User: The target is a limonene-1,2-epoxide hydrolase family protein from Novosphingobium.

Target sequence: MSWDVSPGKHFTDEVKIRIMQDPIEVVTAFLATWDSPEGWERGVTTFFADDAVYENIGMSKSVGLEAILDFVRHYSTMTGGGWIVVRTHAIASFGNTVLTERVDDMVDGRGDVLITTPVMGAFDLRDGKIIAWRDYFDTSAINPPYDGPGALIRLPS

Starting minibinder: SDAEFDTKLGYYRVMAFILLAFLMRKASPGEKAKVRKLRRDVQKALRDAKRNRKLDGLEKELDKLVEEVEAA

The two are predicted to dock like this:
Amino acid sequence: MSWDVSPGKHFTDEVKIRIMQDPIEVVTAFLATWDSPEGWERGVTTFFADDAVYENIGMSKSVGLEAILDFVRHYSTMTGGGWIVVRTHAIASFGNTVLTERVDDMVDGRGDVLITTPVMGAFDLRDGKIIAWRDYFDTSAINPPYDGPGALIRLPS
Amino acid sequence: SDAEFDTKLGYYRVMAFILLAFLMRKASPGEKAKVRKLRRDVQKALRDAKRNRKLDGLEKELDKLVEEVEAA
Repeated sequence: MSWDVSPGKHFTDEVKIRIMQDPIEVVTAFLATWDSPEGWERGVTTFFADDAVYENIGMSKSVGLEAILDFVRHYSTMTGGGWIVVRTHAIASFGNTVLTERVDDMVDGRGDVLITTPVMGAFDLRDGKIIAWRDYFDTSAINPPYDGPGALIRLPS
Repeated sequence: SDAEFDTKLGYYRVMAFILLAFLMRKASPGEKAKVRKLRRDVQKALRDAKRNRKLDGLEKELDKLVEEVEAA
């Protein structure tokens, strides 16, 4: 059935985008906003639910849209106007979860790459909005290597 | 509030990660010991901030990292 015959008449472009976006399209559009510090912030305000949770696993958890925006703004301030250049190598979905394999360059305002980080990201969506964003990457620069129950090796300090 | 503190501690930890990773990559072999000391000092400041629920010591250590990054 054509969406043009759906109950409620023909959709406007804005309503069609909001109703018809699939999870991969939403995440792809969000990542595409990462072209400047302002773009990253705009992407968060556009695509995240008010109750969304953003995690850098093992390091930070920002609960709610305001906390997520605070994170993005503090990153920009600390880096002198920097942002993140994202290169997505693979993207897939299952149900309302989108998985991304990325390589992220964290860039300062001078255009210098501070670090390059391979990232596995997971996004949960509800009603076309991101409600959870979890990034998994090597955090050993600040966190000790895992050495709890089940650890197979000990790493030098 | 507790939520505001935990949020700020979290993004300070991320900032420390970025700055230390940069410094370790840029450090010559003779500079690695200095960067490892900076990392230990920041790790202690993170633990102290979490335990004491106070950020001022951690903010001082982050200022030192920023100065080191600017000099690199």

Model: All structures and binding outcomes here are computed predictions, and none comes from an experiment.

User: With the starting design as the reference, the first trial is Gly10Leu. What happens?

Model: Gly10, in the binder's first helix, only grazes the target's Met59 and Ser60. Leucine is predicted to impair binding severely and is dropped. The model finds no reliable placement for the binder, perhaps because the helix lies too close to the target here to admit a large side chain.

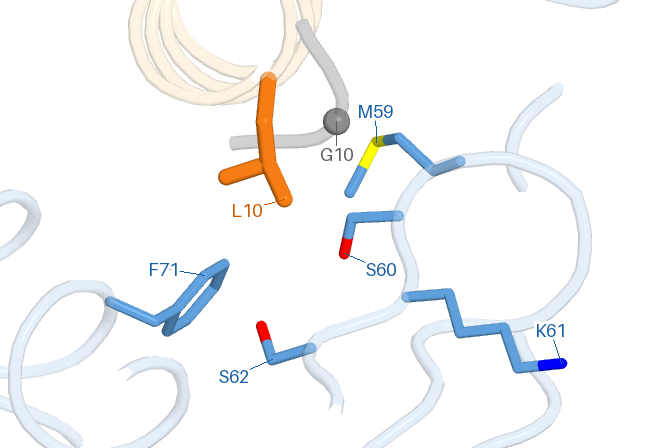
Gly10Leu near the target's Met59 and Ser60, with the old side chain gray, the new one orange and target residues blue. Throughout, dashed lines are the polar contacts of just the one model drawn; the discussion ignores those that don't recur across predictions.

User: What about Val14Phe + Phe17Asn?

Model: Both sit in the first helix. Val14 touches the target's Asn56, Met59 and Phe71, while Phe17 lies against its Met59, Ile115, Phe137, Thr139, Ala141 and Ile142. The pair ranks lower, so the reference stays. Phe14 additionally reaches the target's Met106 and Phe137, but Asn17 keeps only Ile142, adding a hydrogen bond to Asn143, and the binder shifts. Losing the ring's broad hydrophobic contact may be the cost, though neither change is tried alone.

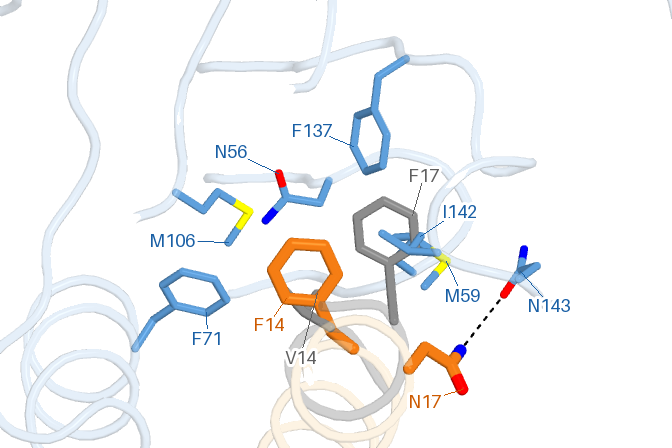
Val14Phe + Phe17Asn, with the target's Met59, Phe71, Phe137 and Asn143.

User: And Glu67Lys?

Model: Glu67, in the binder's third helix, has no lasting contact with the target. The change is predicted to be neutral and is not kept. Lysine makes no steady contact either, which probably explains why reversing the charge matters so little.

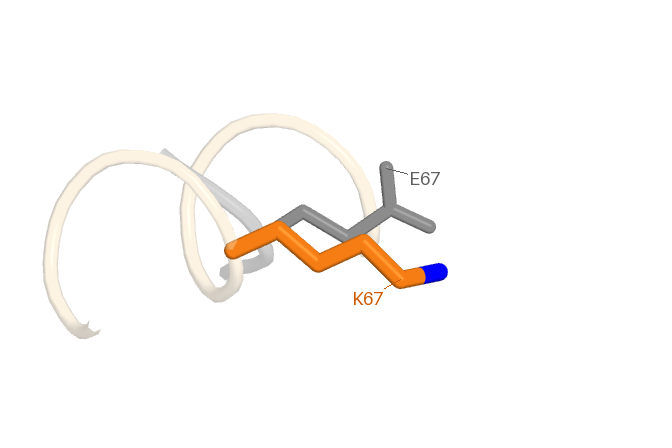
Glu67Lys, with no target residue near enough to draw.

User: How does Gly10Phe fare?

Model: This again replaces the glycine that skims the target's Met59 and Ser60. The design is far less likely to bind, by the model, and is discarded. As with leucine, no dependable bound arrangement emerges, suggesting too little room for either branched or aromatic bulk.

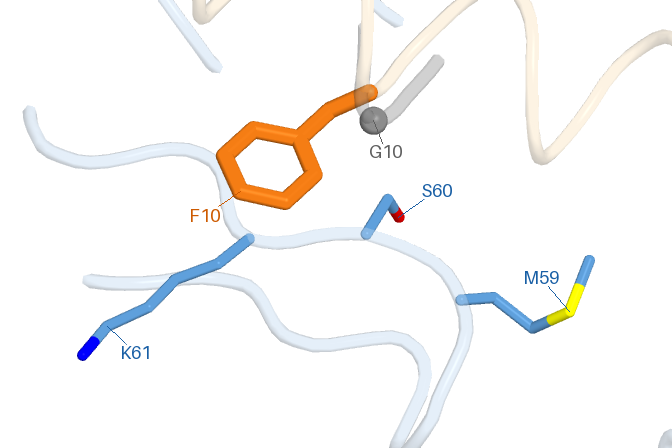
Gly10Phe beside the target's Met59, Ser60 and Lys61.

User: What does Val14Met + Leu46Asn do?

Model: Val14 meets the target's Asn56, Met59 and Phe71, and Leu46, in the second helix, rests on its Ile142. The pair ranks level with the reference, which stands. Met14 keeps valine's partners, while Asn46 hydrogen-bonds to the target's Asn143 and the backbone of Ile142. The binder's Phe17 and Gln43 lose their contacts with Ile142 as other contacts form nearby, so gains and losses may cancel.

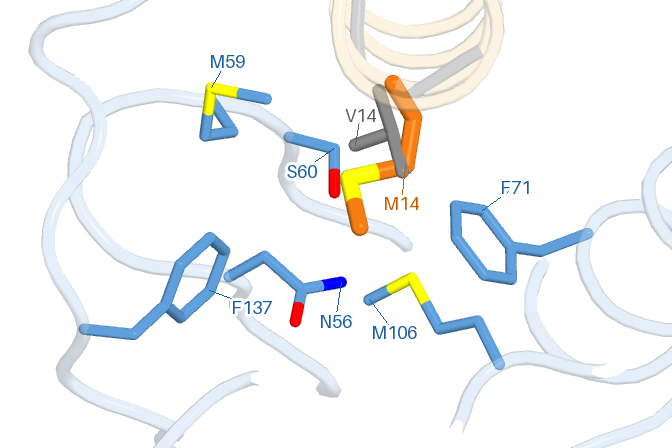
Val14Met, with the target's Asn56, Met59 and Phe71.

User: What about Arg13Tyr + Phe17Tyr?

Model: Arg13, in the first helix, touches the target's Met59 and hydrogen-bonds to its backbone. Phe17 occupies the largely hydrophobic patch around the target's Ile115, Phe137 and Ile142. Together the changes are predicted to improve binding, and this design becomes the reference. Tyr13 gives up the backbone bond but contacts the target's Met59, Ile142 and Asn143, hydrogen-bonding to the last. Tyr17 retains all of phenylalanine's partners and adds a hydrogen bond to the target's Asp138 backbone. Gaining a polar anchor without sacrificing the ring plausibly helps, but this trial cannot divide the credit.

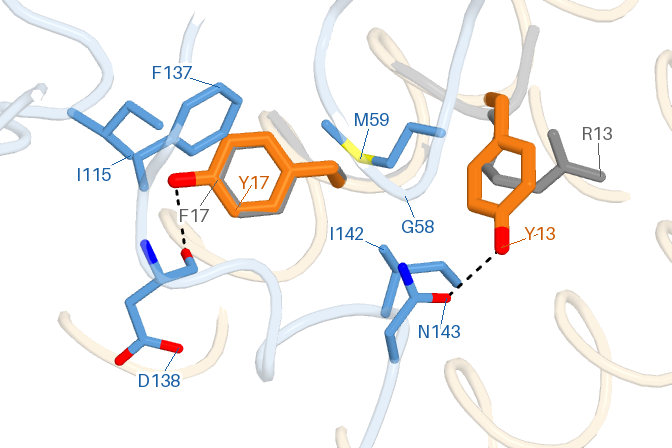
Arg13Tyr + Phe17Tyr, with the target's Met59, Phe137, Asp138 and Asn143.

User: What happens with Leu20Tyr?

Model: Leu20, in the first helix, lightly brushes the target's Ala141 and Ile142. Tyrosine is predicted to be strongly deleterious and is left behind. It presses against the target's Ala141, while the binder's Tyr13 loses its packing against Asn143 and Leu46 parts from Ile142. The ring may be nudging this target loop away from its other partners.

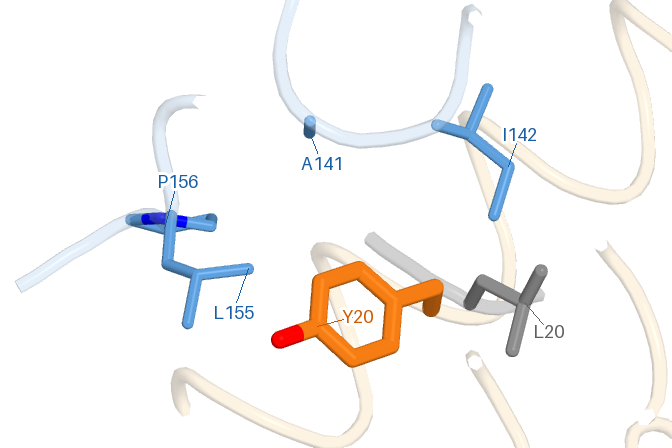
Leu20Tyr beside the target's Ala141 and Ile142.

User: And Tyr11Phe?

Model: Tyr11, in the first helix, lies against the target's Phe71 and His74 and hydrogen-bonds to that histidine. Phenylalanine ranks higher and joins Tyr13 and Tyr17 in the new reference. The hydrogen bond is gone, but the ring now also reaches the target's Tyr75 and Met78. Without its hydroxyl, it seems to settle more fully against this mostly hydrophobic helix face.

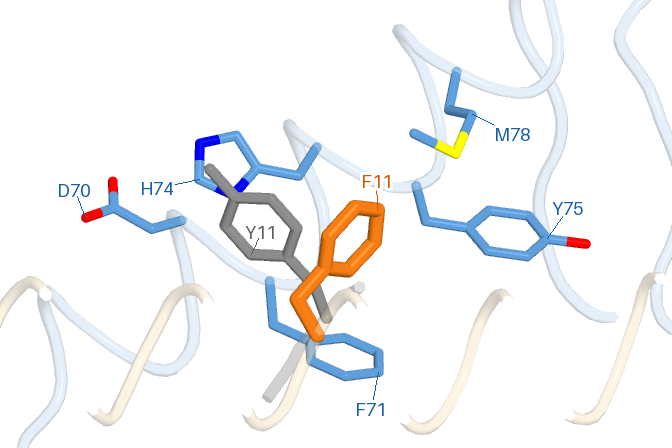
Tyr11Phe, with the target's Phe71, His74, Tyr75 and Met78.

User: How does Met15Leu compare?

Model: Met15, one helical turn along, touches the target's Tyr75 and Met78. The change is predicted to be harmful, so methionine stays. Leu15 holds on to Met78 but misses Tyr75, probably because its shorter, branched side chain lacks methionine's flexible reach.

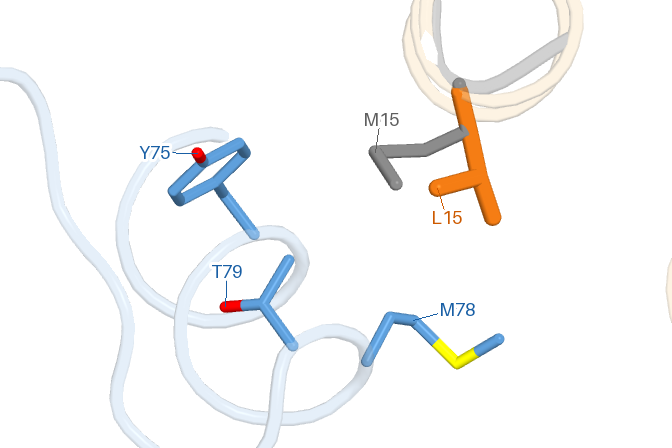
Met15Leu near the target's Tyr75, Met78 and Thr79.

User: What about Ile18Tyr + Phe22Trp?

Model: In the first helix, Ile18 nestles among the target's Tyr75, Met106, Leu114 and Ile115, and Phe22 rests on that same Leu114. This design ranks far lower and is set aside. Tyr18 gains the target's Met78 and Trp22 moves to its Ile115, but both lose Leu114. The binder's Met15 also loses the target's Tyr75, and Tyr17 loses Ile115 and a hydrogen bond it makes to Thr117 in the reference. The added bulk probably disrupts a close fit, though either change could contribute.

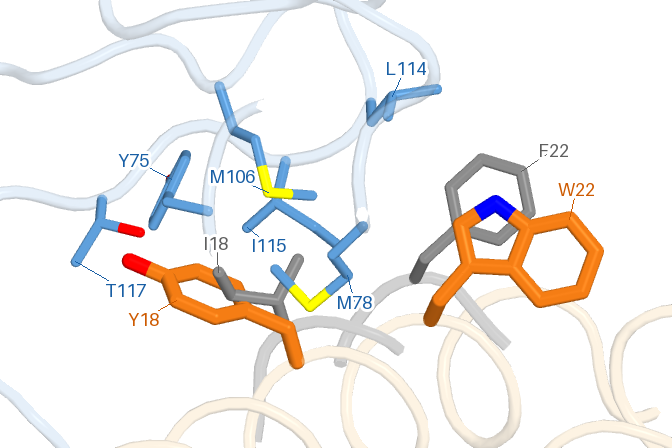
Ile18Tyr + Phe22Trp, with the target's Tyr75, Met106, Leu114 and Ile115.

User: What does Gln43Ile do?

Model: Gln43, in the second helix, hydrogen-bonds to the backbone of the target's Ile142. Isoleucine is predicted to impair binding greatly and is not adopted. It touches the target's Ile142 and Pro144 but cannot supply that bond, and the binder's Tyr13 loses its hold on Asn143. This stretch of loop appears to favor a polar partner.

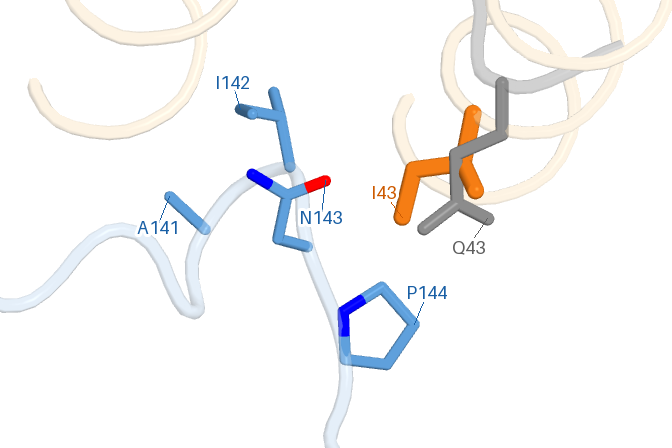
Gln43Ile beside the target's Ile142, Asn143 and Pro144.

User: And Leu20Ile?

Model: Leu20 sits at the fringe of the target's Ala141 and Ile142. The swap is predicted to be harmless, but brings no gain and is not kept. Isoleucine makes the same faint contacts, although the binder's Ala21 slips off the target's Ile115. Matching leucine's size is probably why it fits.

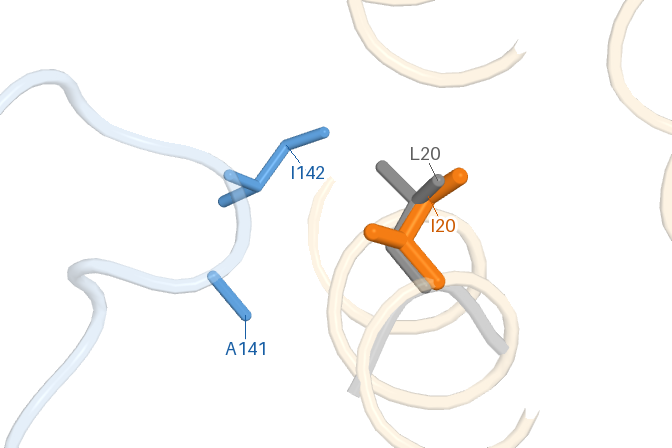
Leu20Ile next to the target's Ala141 and Ile142.

User: What happens with Tyr13His?

Model: Tyr13 spans the target's Met59, Ile142 and Asn143, with a hydrogen bond to Asn143. The design is about as likely to bind, by the model, and the reference holds. Histidine keeps that bond, still touches Met59 and Ile142, and adds a bond to the Met59 backbone. This may offset the binder's Tyr17 losing its bond to the target's Asp138.

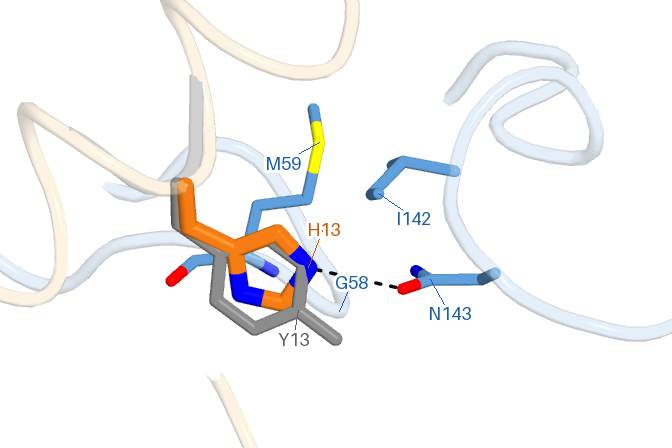
Tyr13His, with the target's Met59, Ile142 and Asn143.

User: How about Ile18Phe?

Model: Ile18 contacts the target's Tyr75, Met106, Leu114 and Ile115. The model predicts the change to be deleterious, so isoleucine remains. Phe18 keeps only Met106 and Ile115, and the binder's Tyr17 again loses the target's Ile115 and Thr117. Together with the earlier tyrosine variant, this suggests a pocket shaped for a compact aliphatic side chain.

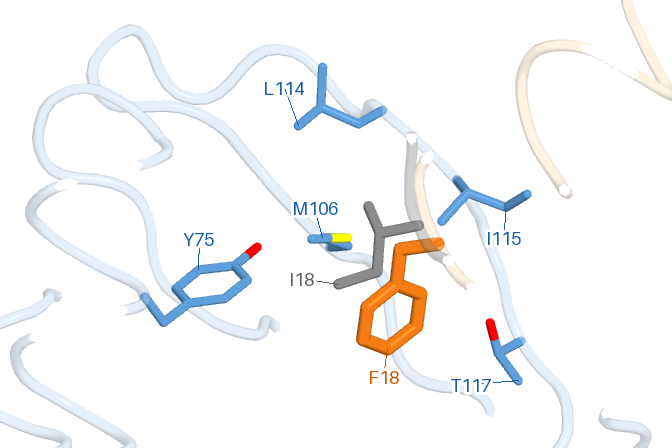
Ile18Phe among the target's Tyr75, Met106, Leu114 and Ile115.

User: And Leu20Phe?

Model: Leu20 has only glancing contact with the target's Ala141 and Ile142. Phenylalanine ranks much lower and is dropped. It leans on the target's Ile142, while the binder's Tyr17 loses its bond to Asp138 and Thr7 separates from Ala67. Since both aromatics fare poorly here and isoleucine is tolerated, the ring's bulk is a likelier cause than tyrosine's hydroxyl.

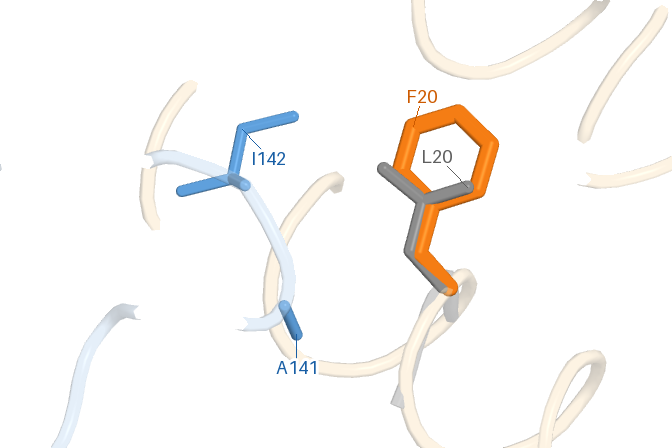
Leu20Phe beside the target's Ala141 and Ile142.

User: What does Lys8Leu + Tyr13Arg do?

Model: Lys8, early in the first helix, has no stable target contact, while Tyr13 bridges the target's Met59, Ile142 and Asn143. The pair is predicted to be neutral, leaving the reference in place. Leu8 just brushes the target's His74, Arg13 regains its original contacts with Met59, and the binder's Tyr17 loses Thr117 and Thr139. That arginine can return hints that Tyr17 supplied much of the earlier gain, though the accompanying changes leave this uncertain.

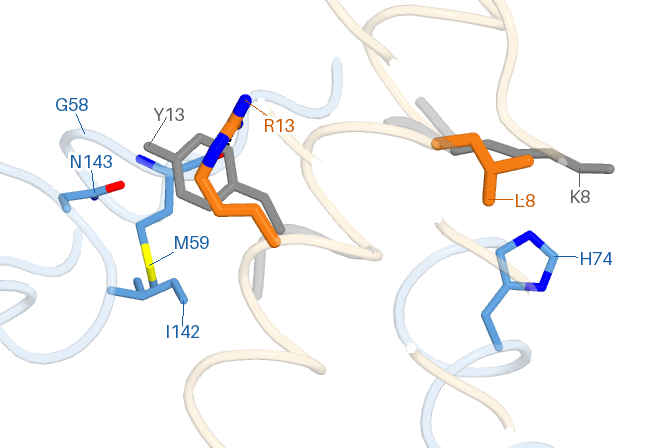
Lys8Leu + Tyr13Arg, with the target's Met59, His74 and Asn143.

User: Which design is best overall?

Model: The one carrying Tyr11Phe + Arg13Tyr + Phe17Tyr. It ranks far higher than the start, and its interface is predicted with confidence.

Final sequence: SDAEFDTKLGFYYVMAYILLAFLMRKASPGEKAKVRKLRRDVQKALRDAKRNRKLDGLEKELDKLVEEVEAA

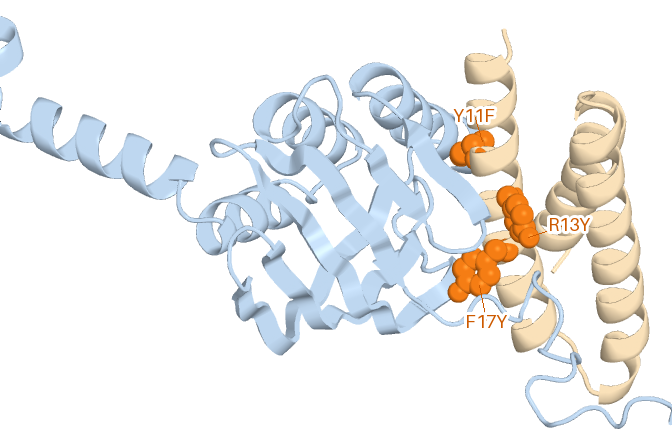
The final complex, with the target pale blue, the binder pale orange and side chains that differ from the start as orange spheres.

User: What does this target want from a binder?

Model: The predictions favor a closely fitted, mostly hydrophobic face on the binder's first helix. Phenylalanine at position 11 and a long, flexible methionine at 15 suit the target helix bearing Tyr75 and Met78. Valine at 14 meets the target's Met59 and Phe71, with methionine apparently tolerated. Compact isoleucine at 18 fits against the target's Met106, Leu114 and Ile115, with the binder's Phe22 also covering Leu114.

Polar groups are favored where they find a partner. Tyrosine at 17 combines broad packing with hydrogen bonds to the target's Thr117 and Asp138 backbone, and glutamine at 43 anchors the second helix to the target's Ile142 backbone. Position 13 appears to accept tyrosine, histidine or arginine, all able to hydrogen-bond.

The predictions argue against bulk in place of Gly10, aromatic rings at 18 or 20, leucine at 15 and isoleucine at 43, and, less certainly, against giving up the ring at 17.